Target, the nucleoid-associated protein CT0805 from Chlorobaculum tepidum: MAMPNFGDMMKQLQEAGAKMQDLQKQLEKLVSEGEAGGGMVRAKVNGRQKLLELTIDPEIMDDVDMVQDLVVAAVNKALEASAQLAQSEIQKAAGGMINPADLMKQFGGQG

Starting design, a 70-residue minibinder: SRDDREKRRLIVQLLLAGKRGAPPERIDDIVSQLDPALERLVTRHGMSPEAAAYTRGLAVEGAEELAAKQ

In silico complex, binder last:
Amino acid sequence: MAMPNFGDMMKQLQEAGAKMQDLQKQLEKLVSEGEAGGGMVRAKVNGRQKLLELTIDPEIMDDVDMVQDLVVAAVNKALEASAQLAQSEIQKAAGGMINPADLMKQFGGQG
Amino acid sequence: SRDDREKRRLIVQLLLAGKRGAPPERIDDIVSQLDPALERLVTRHGMSPEAAAYTRGLAVEGAEELAAKQ
Repeated sequence: MAMPNFGDMMKQLQEAGAKMQDLQKQLEKLVSEGEAGGGMVRAKVNGRQKLLELTIDPEIMDDVDMVQDLVVAAVNKALEASAQLAQSEIQKAAGGMINPADLMKQFGGQG
Repeated sequence: SRDDREKRRLIVQLLLAGKRGAPPERIDDIVSQLDPALERLVTRHGMSPEAAAYTRGLAVEGAEELAAKQ
């Protein structure tokens, strides 16, 4: 069990980068939904936290403040669902890695 | 359908009541009208009981969220 040299470390980093790109493409294809206000507002996001679609029932369109509050609620619920789905996919891609937070450090270090 | 429009009207009433800080008695009164409207959608229009329970929960939660934003 030799300690990694610089060349071995660079190869592992390149392979991790390629797997990360594949994971990001997989997450982009995952769609999650959130609803609020008894279904008056519905939002779709993907696993990369992109809002894809927003549907608002016309019955509430006269109340701008209500629409705004329910849109925020629906989008936040969609993002929460997306995070849970993404966590599951990250765990599958990790193949038994100890801590998903280590992947998220690589993933979100651009912050 | 008429039953679907009534459900939506009651959900809007519930959301407005939450937004305006209505007392729990008013909230309960609106829910007492929403429950039969959902039941008719289940029995007459093929809505599943699970979908009805989910819709009811979202409506109550929505009213609570709007109340909390005050």

The site on the target combined three kinds of surface. Strand residues E35, A36 and M40 flanked a loop of glycines, G37, G38 and G39, where the lack of side chains left the backbone accessible. Helical residues I60, M66 and L70 offered nonpolar side chains. The rest was mostly acidic, with D57, D62 and D63 in loops and E59, D65 and D69 in helices, set against the basic K77.

All structures and outcomes here were computed rather than measured, so every statement about binding is a prediction drawn from a modelled interface. Each variant was built on, and compared with, the best design so far, called the template. The first template was the starting design, which could not be placed reliably on the target.

## Variant 1: R8V/L66A

The pair R8V/L66A probably lowered computed binding. It removed a positive charge from the binder's helix 1 and shortened a nonpolar side chain in helix 3. Neither template nor variant had a dependable pose, and the effects of the two substitutions could not be separated.

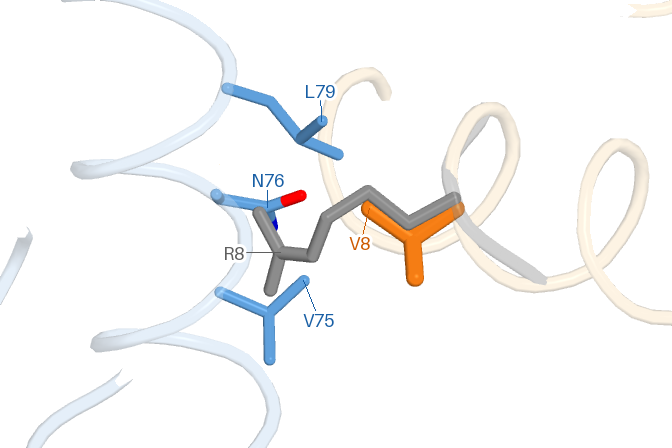
R8V with target V75, N76 and L79, the old binder laid onto the new pose, showing the old side chain in gray, the new one in orange and target residues in blue. In every panel, a dashed line is a polar contact in that particular model; the text goes by what most predictions agree on, which may be fewer bonds.

## Variant 2: A51R

A51R was probably a poorer predicted binder than the template. A methyl group in helix 3 gave way to a long, positively charged side chain. Although the site was acidic, the added charge did not produce a well-defined complex, so no contact could explain the result.

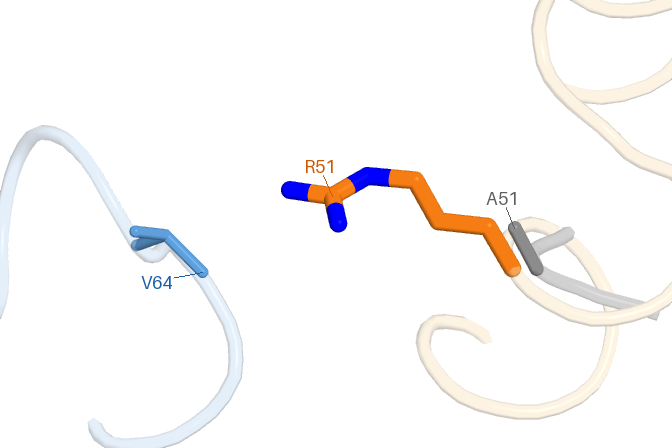
A51R with target V64, the old binder overlaid on the new pose.

## Variant 3: L66V

With L66V, computed binding probably went down. Valine kept this helix 3 position nonpolar, but it is shorter than leucine and branches next to the backbone, which suits a helix less well. The binder's placement stayed too uncertain to show whether either property mattered.

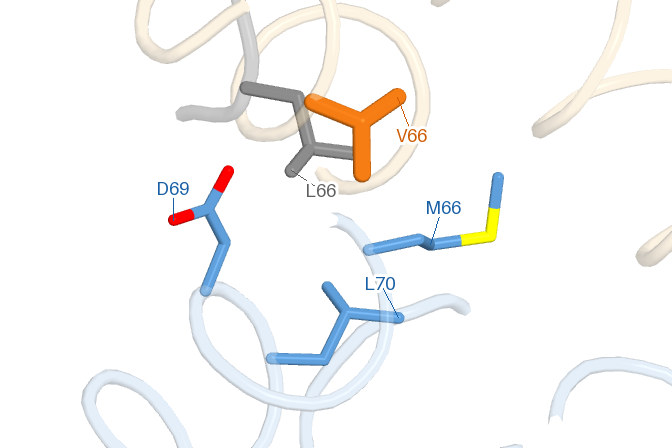
L66V with target M66, D69 and L70.

## Variant 4: E65A

E65A was predicted to be damaging, though with some doubt. The substitution took a negative charge off helix 3 and left a small side chain unable to form hydrogen bonds. Removing that charge alone did not settle the binder onto the target.

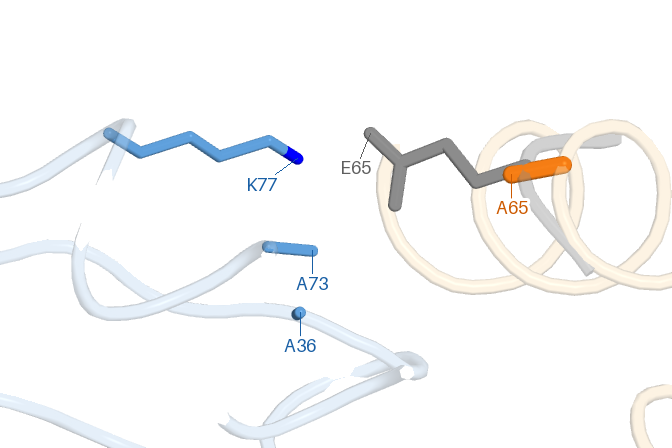
E65A with target A36, A73 and K77.

## Variant 5: E61W/K69Y

Combining E61W and K69Y gave what was probably a poorer predicted binder. Two charged residues of helix 3 became aromatic. Such rings can bury a large area when they meet a matching surface, but no trustworthy pose emerged in which to judge their fit.

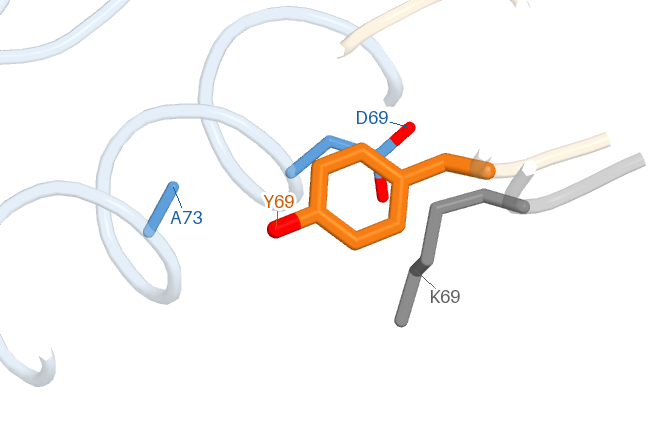
K69Y with target D69 and A73.

## Variant 6: R8I

Computed binding probably fell with R8I. Like the earlier valine, isoleucine put a branched, nonpolar side chain in place of the helix 1 arginine, this time with no accompanying substitution. That hinted at a preference for arginine, although the unresolved complex supplied no contacts to support the idea.

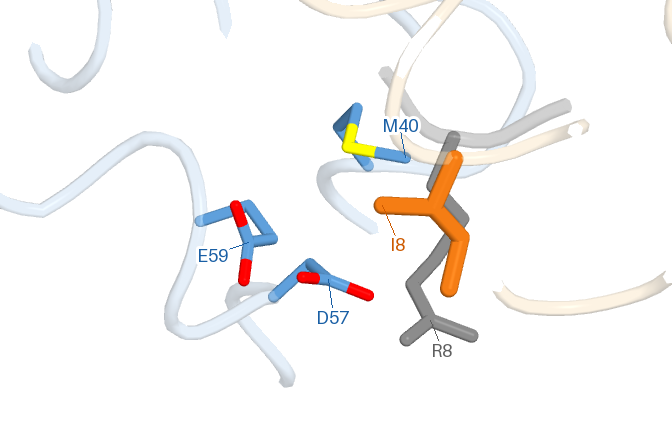
R8I with target M40, D57 and E59.

## Variant 7: A59L

A59L was, in the prediction, probably damaging. Leucine added nonpolar bulk to helix 3 and is generally comfortable in a helix. The binder's position remained in doubt, and the outcome had no clear structural explanation.

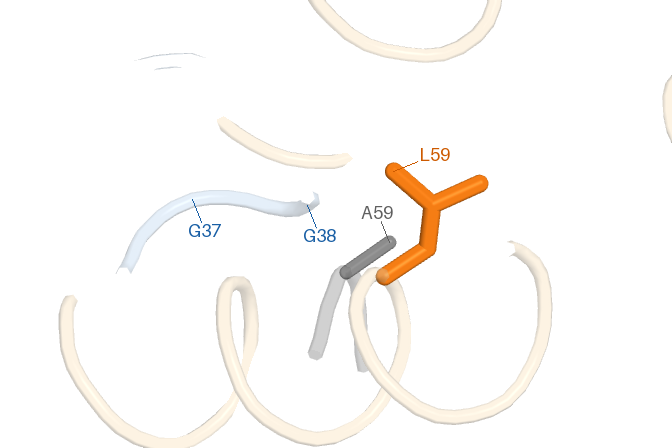
A59L with target G37 and G38.

## Variant 8: L66H

The L66H variant probably ranked below the template as a predicted binder. Histidine replaced an aliphatic side chain in helix 3 with a more polar ring. Neither design docked convincingly enough for their contacts to be compared.

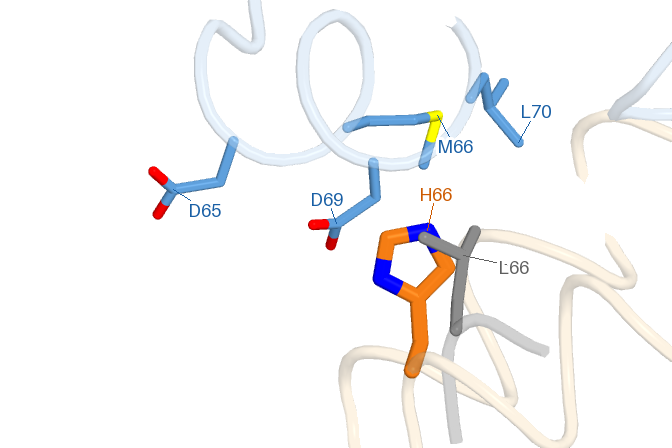
L66H with target D65, M66, D69 and L70.

## Variant 9: L66F

L66F also probably brought computed binding down, again without a reliable pose. Phenylalanine is nonpolar like leucine, but larger and flatter. Since smaller, more polar and bulkier replacements had all appeared unfavorable, leucine's particular shape may have suited binder position 66.

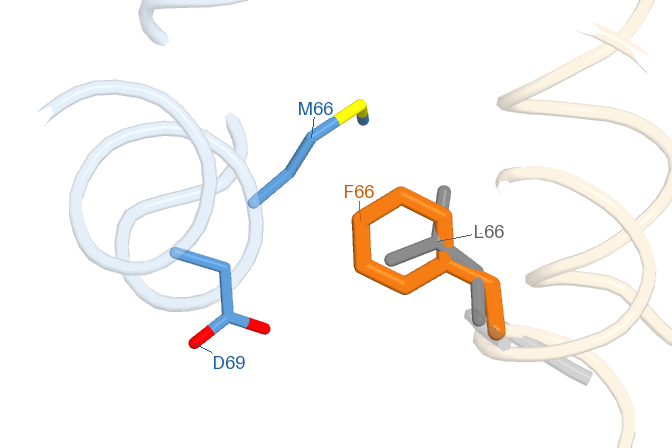
L66F with target M66 and D69, the old binder superimposed on the new pose.

## Variant 10: A59L/K69R

A59L/K69R was probably a poorer predicted binder than the template. Both substitutions lay in helix 3, and the second kept a positive charge while spreading it over a guanidinium group. Adding it did not turn A59L into a gain, and the binding geometry stayed undetermined.

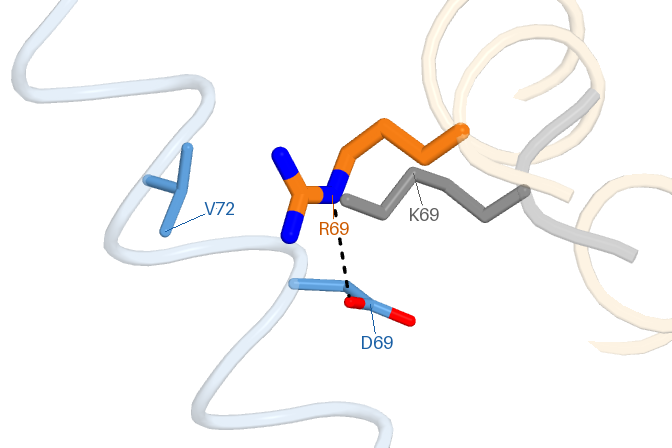
K69R with target D69 and V72.

## Variant 11: A59R

For A59R, computed binding probably went down. Both leucine and arginine had now seemed less suitable than alanine at this helix 3 position, perhaps because room was limited, but there was no credible complex in which to check. The starting design remained the template.

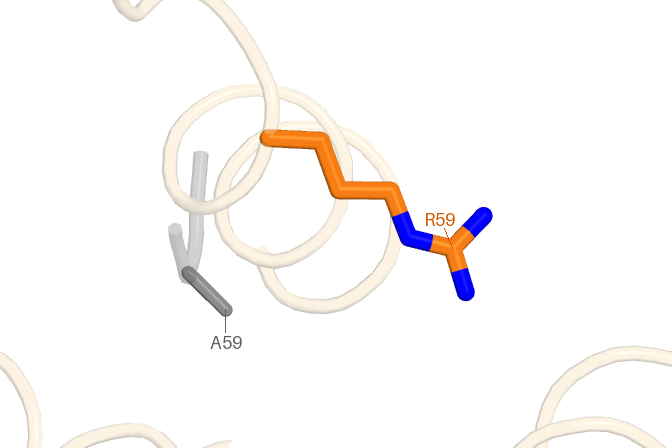
A59R, with the old binder laid onto the new pose and no target residue near enough to draw.

## Variant 12: L58T/E65S

L58T/E65S raised computed binding by a large margin and became the template. Where the starting design had lacked a settled position, this variant laid helix 3 against the target in a defined way. Binder T58 hydrogen-bonded to target E35 and rested against E35 and A36. It also engaged the target's glycine loop, through a backbone-to-backbone hydrogen bond with G37 and a hydrogen bond to the backbone of G38. Two helical turns along, binder S65 hydrogen-bonded to target D69.

Both hydroxyl-bearing residues made chemical sense. Threonine is compact and can pair with exposed polar groups, which leucine's side chain cannot, so it may have let the helix approach the loop closely. Serine could donate a hydrogen bond to an aspartate that glutamate would tend to repel. The earlier E65A result suggested that losing the charge was not enough by itself. Neither L58T nor E65S was tested alone, however, so the gain belonged to the pair.

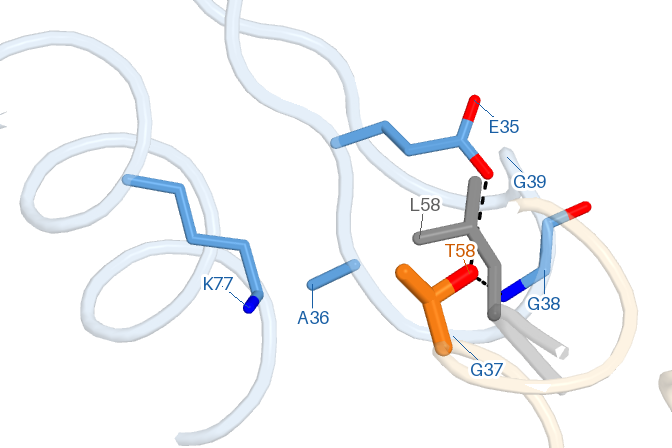
L58T with target E35, A36, G37, G38, G39 and K77.

## Variant 13: Y54L

Y54L was predicted to be advantageous and was carried forward along with L58T/E65S. In helix 3, the tyrosine had lain against target E35, and leucine did the same. Elsewhere, binder L15 lost its contact with target M40. These changes did not explain the improvement. One possibility was that leucine, being smaller and more helix-favoring, fitted more easily one turn from binder T58.

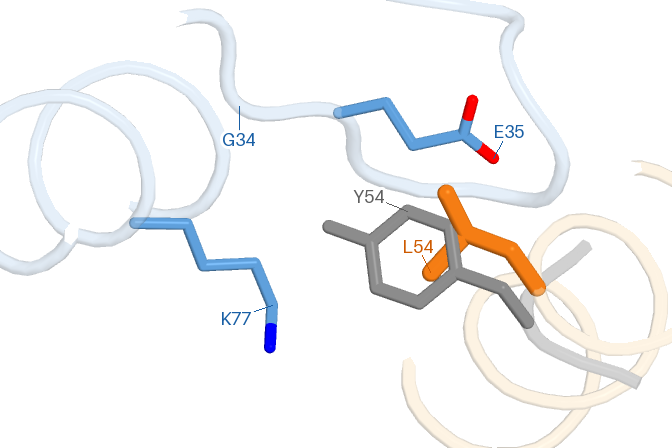
Y54L with target G34, E35 and K77.

## Variant 14: L66A

L66A made a far poorer predicted binder, and the template kept its leucine. Binder L66, in helix 3, had packed against target M66 and D69. With alanine there, the whole binder could no longer be positioned with confidence. A methyl group was presumably too short to reach the same surface. This agreed with the tentative results for valine, histidine and phenylalanine on the starting design, none of which had matched leucine.

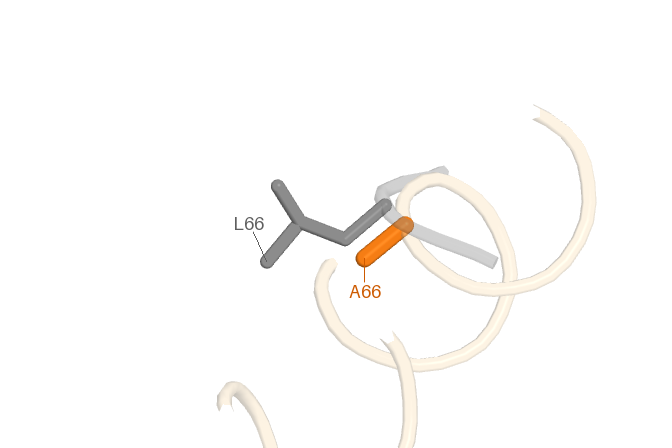
L66A, with the old binder overlaid on the new pose and no target residue within drawing distance.

## Variant 15: T58Y

Computed binding dropped steeply with T58Y, which was not retained. The helix 3 threonine had contacted the target from E35 through G38, whereas the tyrosine variant had no dependable pose. Tyrosine also carries a hydroxyl, but at the far end of a rigid ring, where it probably could not reproduce the close hydrogen bonds. Together with the original leucine, it suggested that bulky residues fitted badly against the glycine loop.

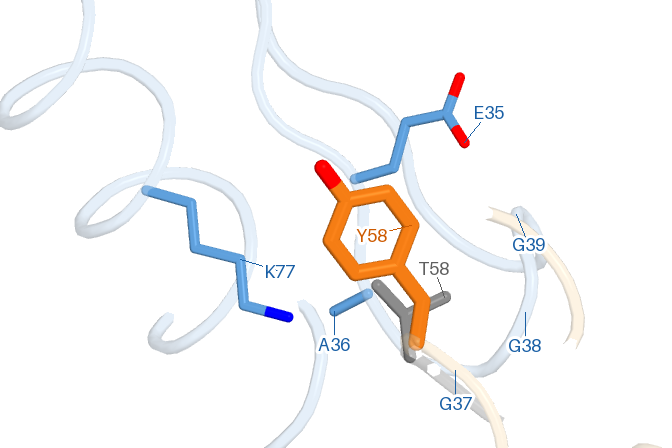
T58Y with target E35, A36, G37, G38, G39 and K77.

## Variant 16: L15Y

L15Y was predicted to be severely damaging, leaving the template unchanged. From helix 1, binder L15 had nestled against target G37 and M66, and the substitution left the arrangement of the complex uncertain. The space between the glycine loop and the methionine may have been too tight for a longer aromatic side chain, or poorly suited to its polar tip.

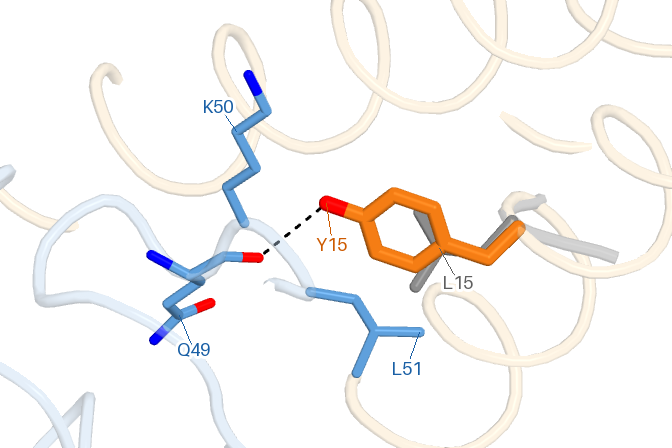
L15Y with target Q49, K50 and L51, the old binder superimposed on the new pose.

## Variant 17: L16R

With L16R, computed binding went up slightly, and the variant became the template. The helix 1 leucine had touched target M66. Arginine instead formed a salt bridge with target D62 and a hydrogen bond to the backbone of target E59. Its length and positive charge suited this acidic stretch. The gain may have been small because the polar contacts came at the cost of nonpolar packing, and because charged groups must shed water to pair.

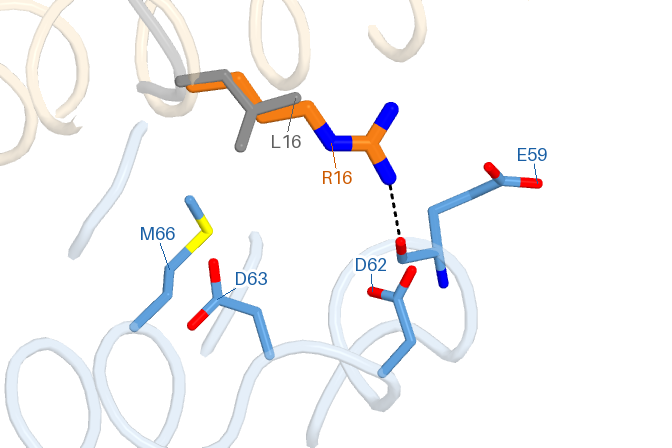
L16R with target E59, D62, D63 and M66.

## The best design and what the target favored

The best design overall carried L16R/Y54L/L58T/E65S. It was a far better predicted binder than the starting design, and its interface was modelled with confidence.

Its sequence: SRDDREKRRLIVQLLRAGKRGAPPERIDDIVSQLDPALERLVTRHGMSPEAAALTRGTAVEGAESLAAKQ

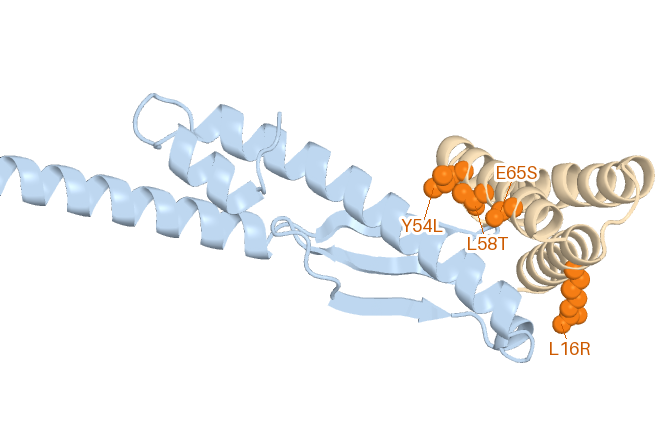
The whole final complex, with the target in pale blue, the binder in pale orange and the side chains that differ from the start as orange spheres.

The predictions favored a binder that brought helices 1 and 3 to the site, with small polar residues on helix 3. Binder T58 hydrogen-bonded to target E35 and the glycine loop, binder S65 did so to target D69, and together they gave the largest gain. Nearby, leucine was preferred to tyrosine at binder position 54, against target E35, while binder T55 lay against target G38.

Aliphatic side chains covered the target's methionines. Binder L15 and L66 both met target M66, and no replacement tried at either position did as well in the predictions. Binder I11 and V12 met target M40, although they were never varied.

Complementary charges completed the modelled interface. Binder R8, R16, K19 and K69 formed salt bridges with target D57, D62, D63 and D69, respectively, and binder E61 paired with target K77. The evidence for these was softer: R16 added only a little, K19 was untested, and substitutions at R8, E61 and K69 were made only on a template with no clear pose, mostly in pairs.

The predictions argued most strongly against tyrosine at binder positions 15 and 58 and alanine at 66, and more tentatively against enlarging A59 or making R8 nonpolar. They favored compact hydroxyl side chains at 58 and 65, leucines at 15, 54 and 66, and long basic side chains facing the target's aspartates.